The target is a DUF3368 domain-containing protein from Lachnospiraceae.

Target sequence: MIVVSDTTPLISLLKIKRVDLLKELFGEVLIPQAVFDELTSDKRFQVEADQICQKEFIFVKRVNVPESVNILKRATGLDQGESEAIVLTDELKADILLMDEARGRNVSAQMGLSIMGTIGK

Starting antibody Fv, with each chain numbered sequentially: VH: QVQLVQSGAEVKKPGASVKVSCKAFGYTFTEGLLHWVRQAPGQGLEWVGWIALNGGSAKYAQKFQGRVTMTRDTSISTAYMELSRLRSDDTAVYYCARPPEGGRLPTLAVWGQGTMVTVSS VL: DIQMTQSPSSVSASVGDRVTIACRASQDISSSLNWYQQRPGKAPQLLIYAADKLESGVPSRFSGSGSGTDFTLTINSLQPEDFATYYCQQYKGWPWTFGGGTKLEIK

This is the structural model for those sequences.
């Protein structure tokens, strides 16, 4: 099973110290480079970044075709992290995309991607 | 796939500073953490800290806080560790280490060759 | 900080022997433990992650076990290249900490 996560689902679970549920549910979880960069560059997320860096089941992946991300951002107005998560999910033919933000979920559904939010929807 | 090559041995007097470099070669498609670990002669290993290679934020072990600075120059794929106000018990081999490309974040599988730093009067 | 205690500090063994090295954490670290091999004059090499999972390319004669506070590295049928120093290292909390090492010597 290939699972990709956006920032918000990760932050939600990290804040309540339940990120290990992702391991139990999915085994391994991929995050785009932009999501990792957001967590590790913002001082407000220092505790969350510390947790994620200790999880052997979380992988950081780069998008193969960065121009696809730029096109999606221009077409939809999504941010870098959301756009990378969507493109990476499509490139890897991932089984699930974890995304909570409403515009990102709508774009993903229109692209035929399988999405899930933090509460399992 | 990533090879880490460190700068050469250094001899310093107490009170001086040293800056060790670690240059990455090969396929590095994931920007993650780079760790620094030291080993005094005939002794075990001690974690010094990490730096997030893209954003440049760093975390240091408490005993080095205030004396160590980790930086990087992404244009030449090189990380640096500077240790100031050296004392004789800072004599050690200093290693840079990181996960392999696309690897699990807490798995230090790629190591530089080490840089011997000798602090003597 | 989480303290990591290894025992024994050294062991003498012969090629073909089975060797067991212990590592104890000062608090529960679940399975967040790496094992490293360090040959003289070389950088450490990762053998085991997550307490019991072999890193790619590591021979199957190496195995890890344990959870919580007590962990074991086992080497079945020692080979000449296995004579080195072995370190455990926890990644449950910052700072990451290493055991004091176990030197494996030829008898």
């Amino acid at each position: 099973m290939i699972v990709v996560s956006d920032t918000t689902p990760l932050i939600s679970l990290l804040k309540i110290k339940r990120v290990d549920l992702l391991k139990e549910l999915f085994g391994e979880v991929l995050i785009p480079q932009a999501v990792f960069d957001e967590l590790t560059s913002d001082k407000r997320f220092q505790v969350e970044a510390d947790q994620i860096c200790q999880k052997e089941f979380i992988f950081v992946k780069r998008v193969n075709v960065p121009e696809s991300v730029n096109i999606l951002k221009r077409a939809t107005g999504l941010d870098q992290g959301e756009s990378e998560a969507i493109v990476l999910t499509d490139e890897l033919k991932a089984d699930i995309l974890l995304m909570d933000e409403a515009r990102g979920r709508n774009v993903s559904a229109q692209m035929g991607l399988s999405i899930m939010g933090t509460i399992g929807k | 796939q990533v090879q880490l090559v460190q700068s050469g041995a250094e001899v310093k007097k107490p009170g001086a500073s040293v800056k060790v470099s670690c240059k990455a070669f090969g396929y590095t498609f994931t920007e993650g953490l780079l760790h620094w670990v030291r080993q005094a002669p005939g002794q075990g290993l001690e974690w010094v800290g990490w730096i997030a290679l893209n954003g440049g934020s760093a975390k240091y072990a408490q005993k080095f806080q205030g004396r160590v600075t980790m930086t990087r120059d992404t244009s030449i794929s090189t990380a640096y560790m500077e240790l100031s106000r050296l004392r004789s018990d800072d004599t050690a081999v200093y290693y840079c280490a990181r996960p392999p490309e696309g690897g699990r974040l807490p798995t230090l599988a790629v190591w530089g060759q080490g840089t011997m730093v000798t602090v003597s009067s | 900080d989480i303290q990591m205690t290894q025992s024994p500090s050294s062991v003498s063994a012969s090629v073909g022997d089975r060797v067991t090295i212990a590592c104890r954490a000062s608090q529960d670290i679940s399975s967040s433990l790496n094992w490293y091999q360090q040959r003289p004059g070389k950088a450490p090499q990762l053998l085991i992650y997550a307490a019991d999972k072999l890193e790619s390319g590591v021979p199957s004669r190496f195995s890890g076990s344990g959870s919580g506070t007590d962990f074991t590295l086992t080497i079945n049928s020692l080979q000449p290249e296995d004579f080195a120093t072995y370190y455990c290292q926890q990644y449950k909390g910052w700072p990451w900490t290493f055991g004091g090492g176990t030197k494996l010597e030829i008898k």

Every structure and effect described here comes from computational prediction, not measurement.

The starting design is the first parent, meaning the best design so far. Its heavy-chain Ser57 hydrogen-bonds to the backbone of target Thr40. Does changing Ser57 to Thr cost us any binding?

Prediction: No cost; binding holds about level, and the parent stays. Threonine makes the same bond, probably because it also carries a hydroxyl.

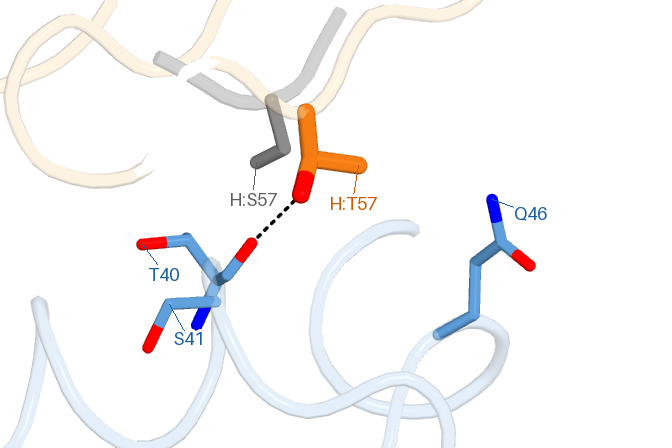
Heavy-chain Ser57 (gray) to Thr (orange), with target Thr40, Ser41 and Gln46 in blue. The close-ups each come from a single predicted structure, whose polar contacts are dashed; the text follows the consensus of the predictions, so the two can differ.

Heavy-chain Pro106 rests against target Gln54, Lys55 and Glu56. Is Pro106 to Tyr likely to hurt the interaction?

Prediction: Yes, badly. No reliable binding arrangement emerges. Proline's compact, rigid ring may shape the CDR-H3 loop to fit this stretch.

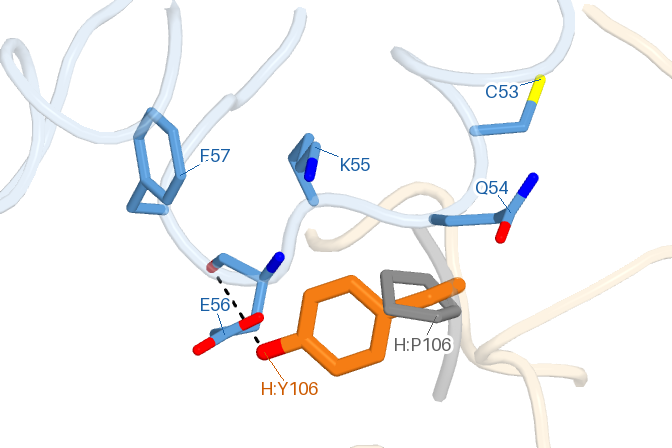
Heavy-chain Pro106 to Tyr, beside target Gln54, Lys55 and Glu56.

Heavy-chain Arg104 forms a salt bridge with target Glu28, lies against Glu56 and Phe59, and hydrogen-bonds to the Glu56 backbone. Is binding worse or better with Arg104 to His?

Prediction: Worse. Histidine keeps the Glu56 and Phe59 contacts but loses the salt bridge, apparently with too little in return.

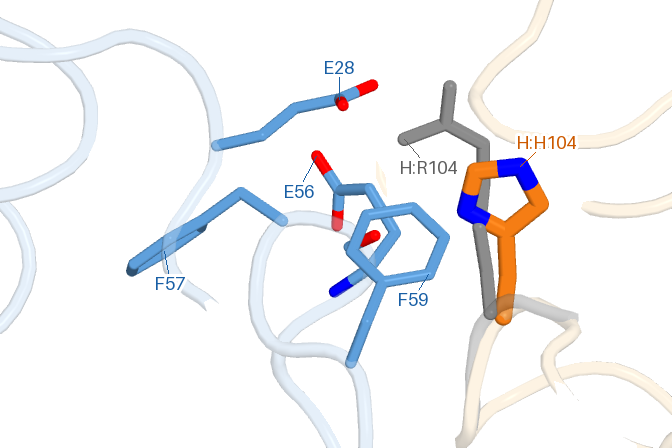
Heavy-chain Arg104 to His, with target Glu28, Glu56 and Phe59.

Heavy-chain Gly32 grazes target Phe36, while heavy-chain Leu105 nestles against target Phe36, Cys53 and Val60. Do Gly32 to Ser and Leu105 to Trp together cost us anything?

Prediction: Yes, much binding is lost. The antibody cannot be placed with confidence. Tryptophan may overfill this hydrophobic patch, though either change could be responsible.

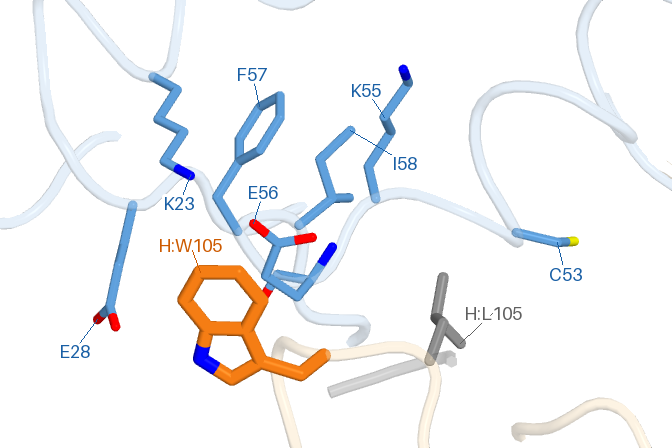
Heavy-chain Leu105 to Trp, overlaid on the parent's pose near target Cys53, Phe57 and Ile58.

Would heavy-chain Leu105 to Tyr alone, replacing the leucine on that same patch, hurt the interaction?

Prediction: Yes, severely. The binding position is again uncertain, suggesting that the patch suits a branched aliphatic side chain better than a large aromatic one.

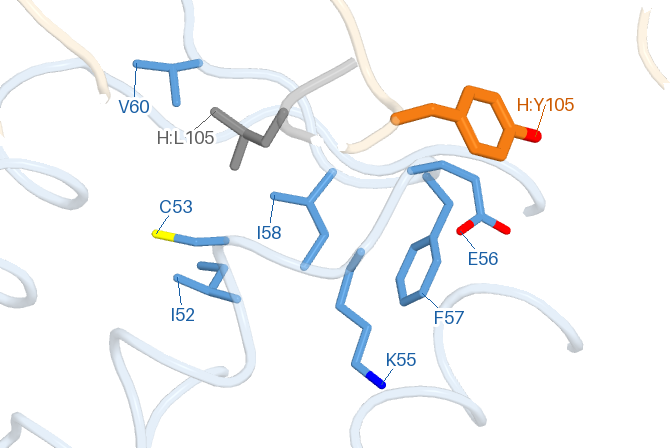
Heavy-chain Leu105 to Tyr, overlaid on the parent's pose near target Ile52, Cys53 and Val60.

Light-chain Tyr91 hydrogen-bonds to target Glu56. Is binding worse or better with Tyr91 to Ser?

Prediction: Far worse, with no dependable model of the complex. Serine keeps a hydroxyl but probably cannot fill the space the ring leaves.

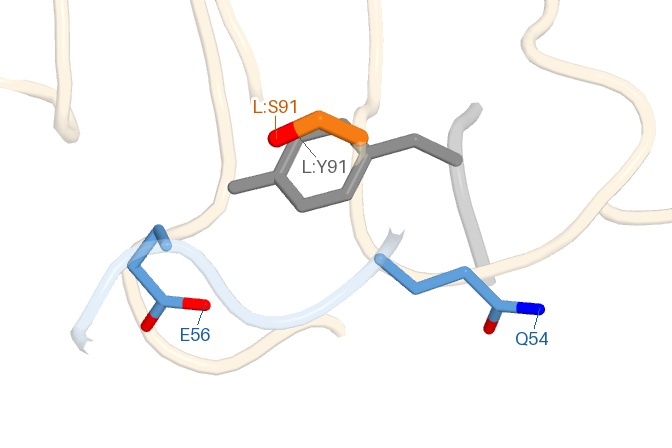
Light-chain Tyr91 to Ser, with target Gln54 and Glu56.

Heavy-chain Ala58 has no consistent target contact, whereas light-chain Tyr91 has its bond to target Glu56. Does pairing Ala58 to Thr with Tyr91 to Phe cost us binding?

Prediction: No cost; binding is about the same, and neither change is kept. Thr58 makes no steady contact. Phe91 lies against target Glu56 and hydrogen-bonds through its backbone to Gln54, suggesting that the ring matters more than the hydroxyl.

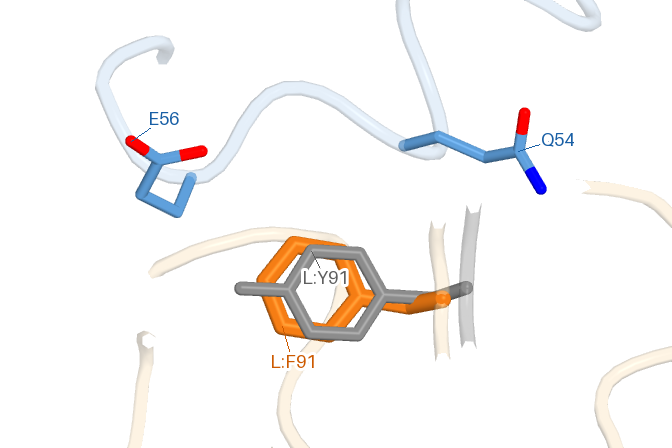
Light-chain Tyr91 to Phe, with target Gln54 and Glu56.

Is light-chain Tyr91 to Met, another replacement for that partner of target Glu56, likely to hurt?

Prediction: Yes, greatly. No convincing complex appears. Methionine is hydrophobic, but its flexible chain seems a poor substitute for a flat ring.

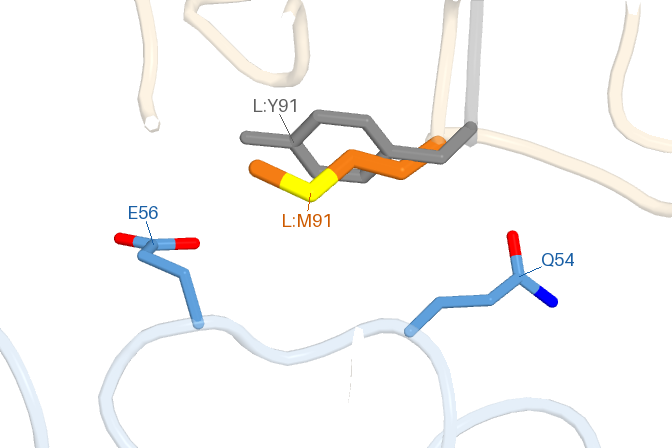
Light-chain Tyr91 to Met, with target Gln54 and Glu56.

Heavy-chain Gly102 only brushes target Phe59 and Lys61. Is binding worse or better with Gly102 to Ala?

Prediction: Much worse, and the antibody's placement becomes unreliable. Such faint contacts do not explain the loss; the loop may need a backbone shape that favors glycine.

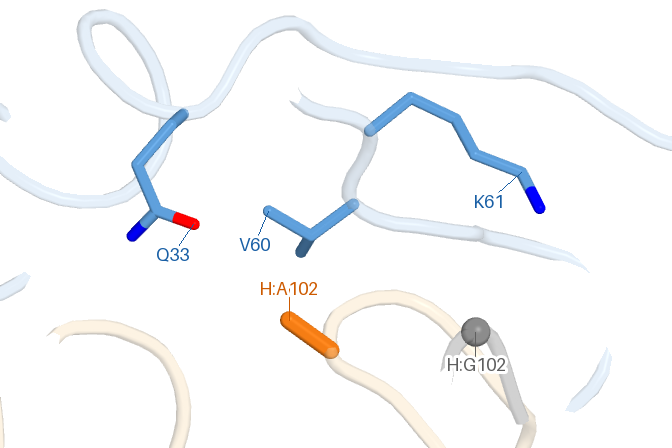
Heavy-chain Gly102 to Ala, overlaid on the parent's pose near target Gln33, Val60 and Lys61.

Heavy-chain Arg104 reaches target Glu28, Glu56 and Phe59. Does Arg104 to Val cost us anything?

Prediction: Yes, binding falls sharply. No trustworthy pose remains. Valine cannot form the salt bridge, and its branching near the backbone may suit this loop poorly.

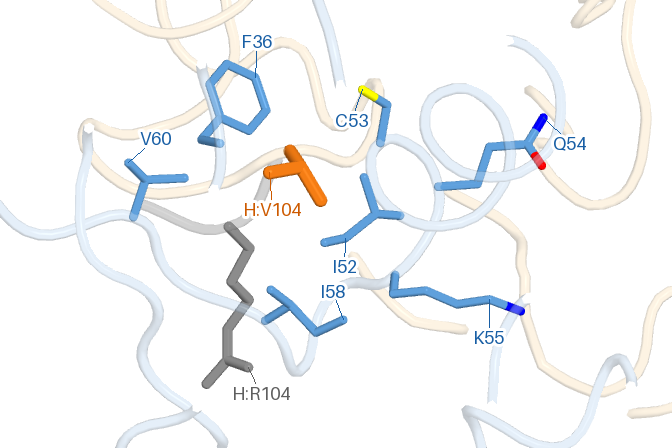
Heavy-chain Arg104 to Val, overlaid on the parent's pose near target Phe36, Cys53 and Val60.

Light-chain Lys92 skims target Gln54, and heavy-chain Ala58 lacks a steady partner. Are Lys92 to Ser and Ala58 to Thr together likely to hurt?

Prediction: No, they should actually help, and this design becomes the parent. The new side chains engage the target about as little as the old, but heavy-chain Thr28 now meets target Arg62, and light-chain Trp96 meets target Gln54. The interface may settle differently, though neither change can be credited alone.

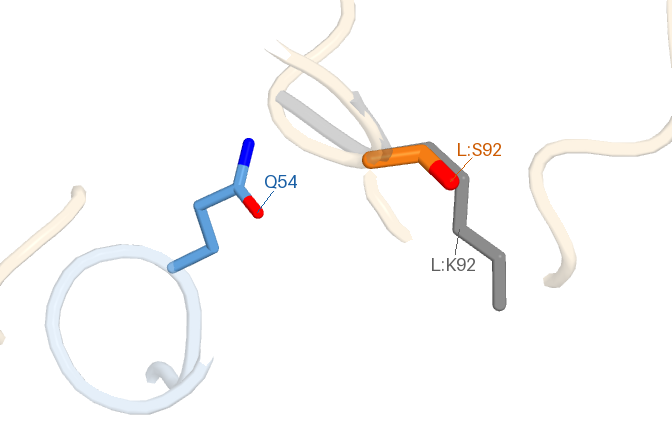
Light-chain Lys92 to Ser, beside target Gln54.

In this parent, heavy-chain Arg104 still bridges to target Glu28, bonds to the Glu56 backbone and touches Phe59. Is binding worse or better with Arg104 to Pro?

Prediction: Better, so the change joins the parent. Proline gives up both polar links but stays against target Glu56 and Phe59, while heavy-chain Ala52 and Ser57 gain contact with target Thr40. It may hold the loop in a favorable shape, a compensation that histidine and valine would not offer.

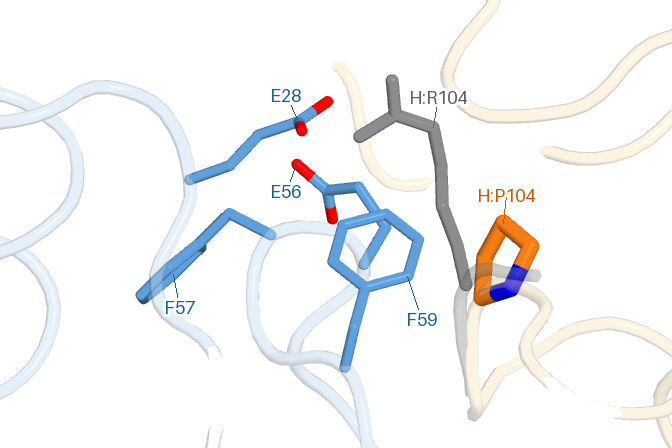
Heavy-chain Arg104 to Pro, with target Glu28, Glu56 and Phe59.

Heavy-chain Gly55 lightly touches target Asp37, Thr40 and Ser41. Does Gly55 to Thr cost us binding?

Prediction: No cost; binding roughly holds, and the parent stays. Threonine leans on target Asp37 and Ser41, but losses elsewhere may cancel the benefit, including the salt bridge from heavy-chain Glu31 to target Arg62.

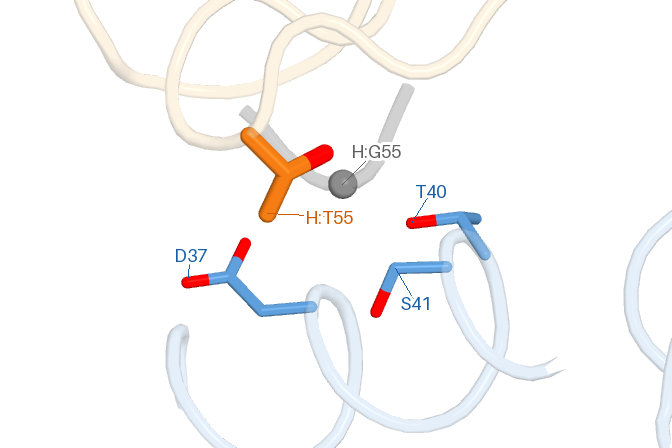
Heavy-chain Gly55 to Thr, with target Asp37, Thr40 and Ser41.

Heavy-chain Gly32 just reaches target Gln33 and Phe36. Would Gly32 to Tyr hurt the interaction?

Prediction: No, it probably stays about the same, and the change is not kept. Tyrosine finds no consistent target partner, which may be why its bulk matters little.

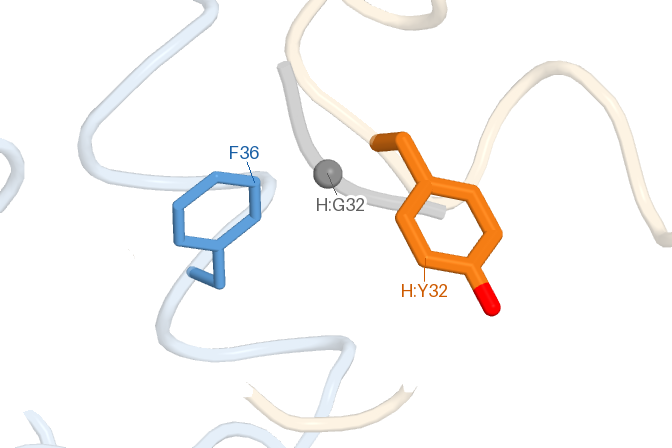
Heavy-chain Gly32 to Tyr, near target Phe36.

Heavy-chain Pro106 lies along target Gln54, Lys55 and Glu56, while light-chain Tyr91 hydrogen-bonds to target Gln54 and Glu56. Is binding worse or better with Pro106 to His plus Tyr91 to Phe?

Prediction: Far worse. His106 bonds to the target Glu56 backbone but leaves Gln54 and Lys55, and Phe91 touches its partners without hydrogen bonds. Heavy-chain Leu33 and Trp50 also lose target Cys53. The earlier designs point to losing proline as the likelier cause, though this pair does not isolate it.

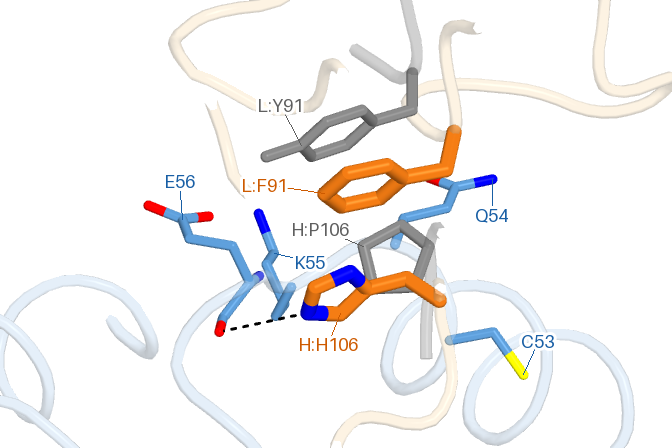
Heavy-chain Pro106 to His and light-chain Tyr91 to Phe, with target Cys53, Gln54, Lys55 and Glu56.

The best design carries heavy-chain Ala58 to Thr, heavy-chain Arg104 to Pro and light-chain Lys92 to Ser. It is predicted to bind far better than the start. In its confidently modelled interface, the backbones of Thr58 and Ser92 hydrogen-bond to target Gln46 and Gln54, respectively.

Final sequence: VH: QVQLVQSGAEVKKPGASVKVSCKAFGYTFTEGLLHWVRQAPGQGLEWVGWIALNGGSTKYAQKFQGRVTMTRDTSISTAYMELSRLRSDDTAVYYCARPPEGGPLPTLAVWGQGTMVTVSS VL: DIQMTQSPSSVSASVGDRVTIACRASQDISSSLNWYQQRPGKAPQLLIYAADKLESGVPSRFSGSGSGTDFTLTINSLQPEDFATYYCQQYSGWPWTFGGGTKLEIK

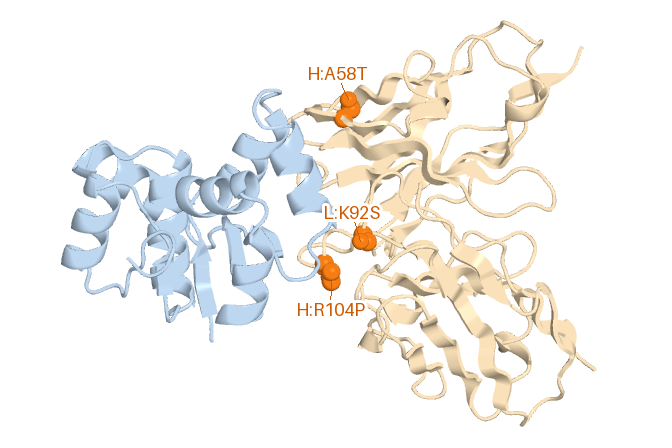
The final complex, with the target pale blue, the antibody pale orange and the changed side chains as orange spheres.

Against this target, the predictions favor a CDR-H3 with heavy-chain Gly102, Pro104 against target Glu56 and Phe59, and Pro106 along target Gln54 through Glu56. Between the prolines, aliphatic Leu105 covers target Phe36, Ile52, Cys53 and Val60. They also favor an aromatic ring at light-chain 91 beside target Glu56, and the small polar pair of heavy-chain Thr58 and light-chain Ser92.

Around that core, a small hydroxyl side chain at heavy-chain 57 suits target Thr40. Heavy-chain Glu31, Asn54 and Lys59 make polar links to target Arg62, Asp37 and Asp50, respectively, while heavy-chain Leu33 and Trp50 and light-chain Trp94 gather around target Cys53, although these six positions were not varied.

The predictions argue against aromatic bulk at heavy-chain 105 or 106, histidine or valine at 104, even alanine at 102, and removing the ring at light-chain 91.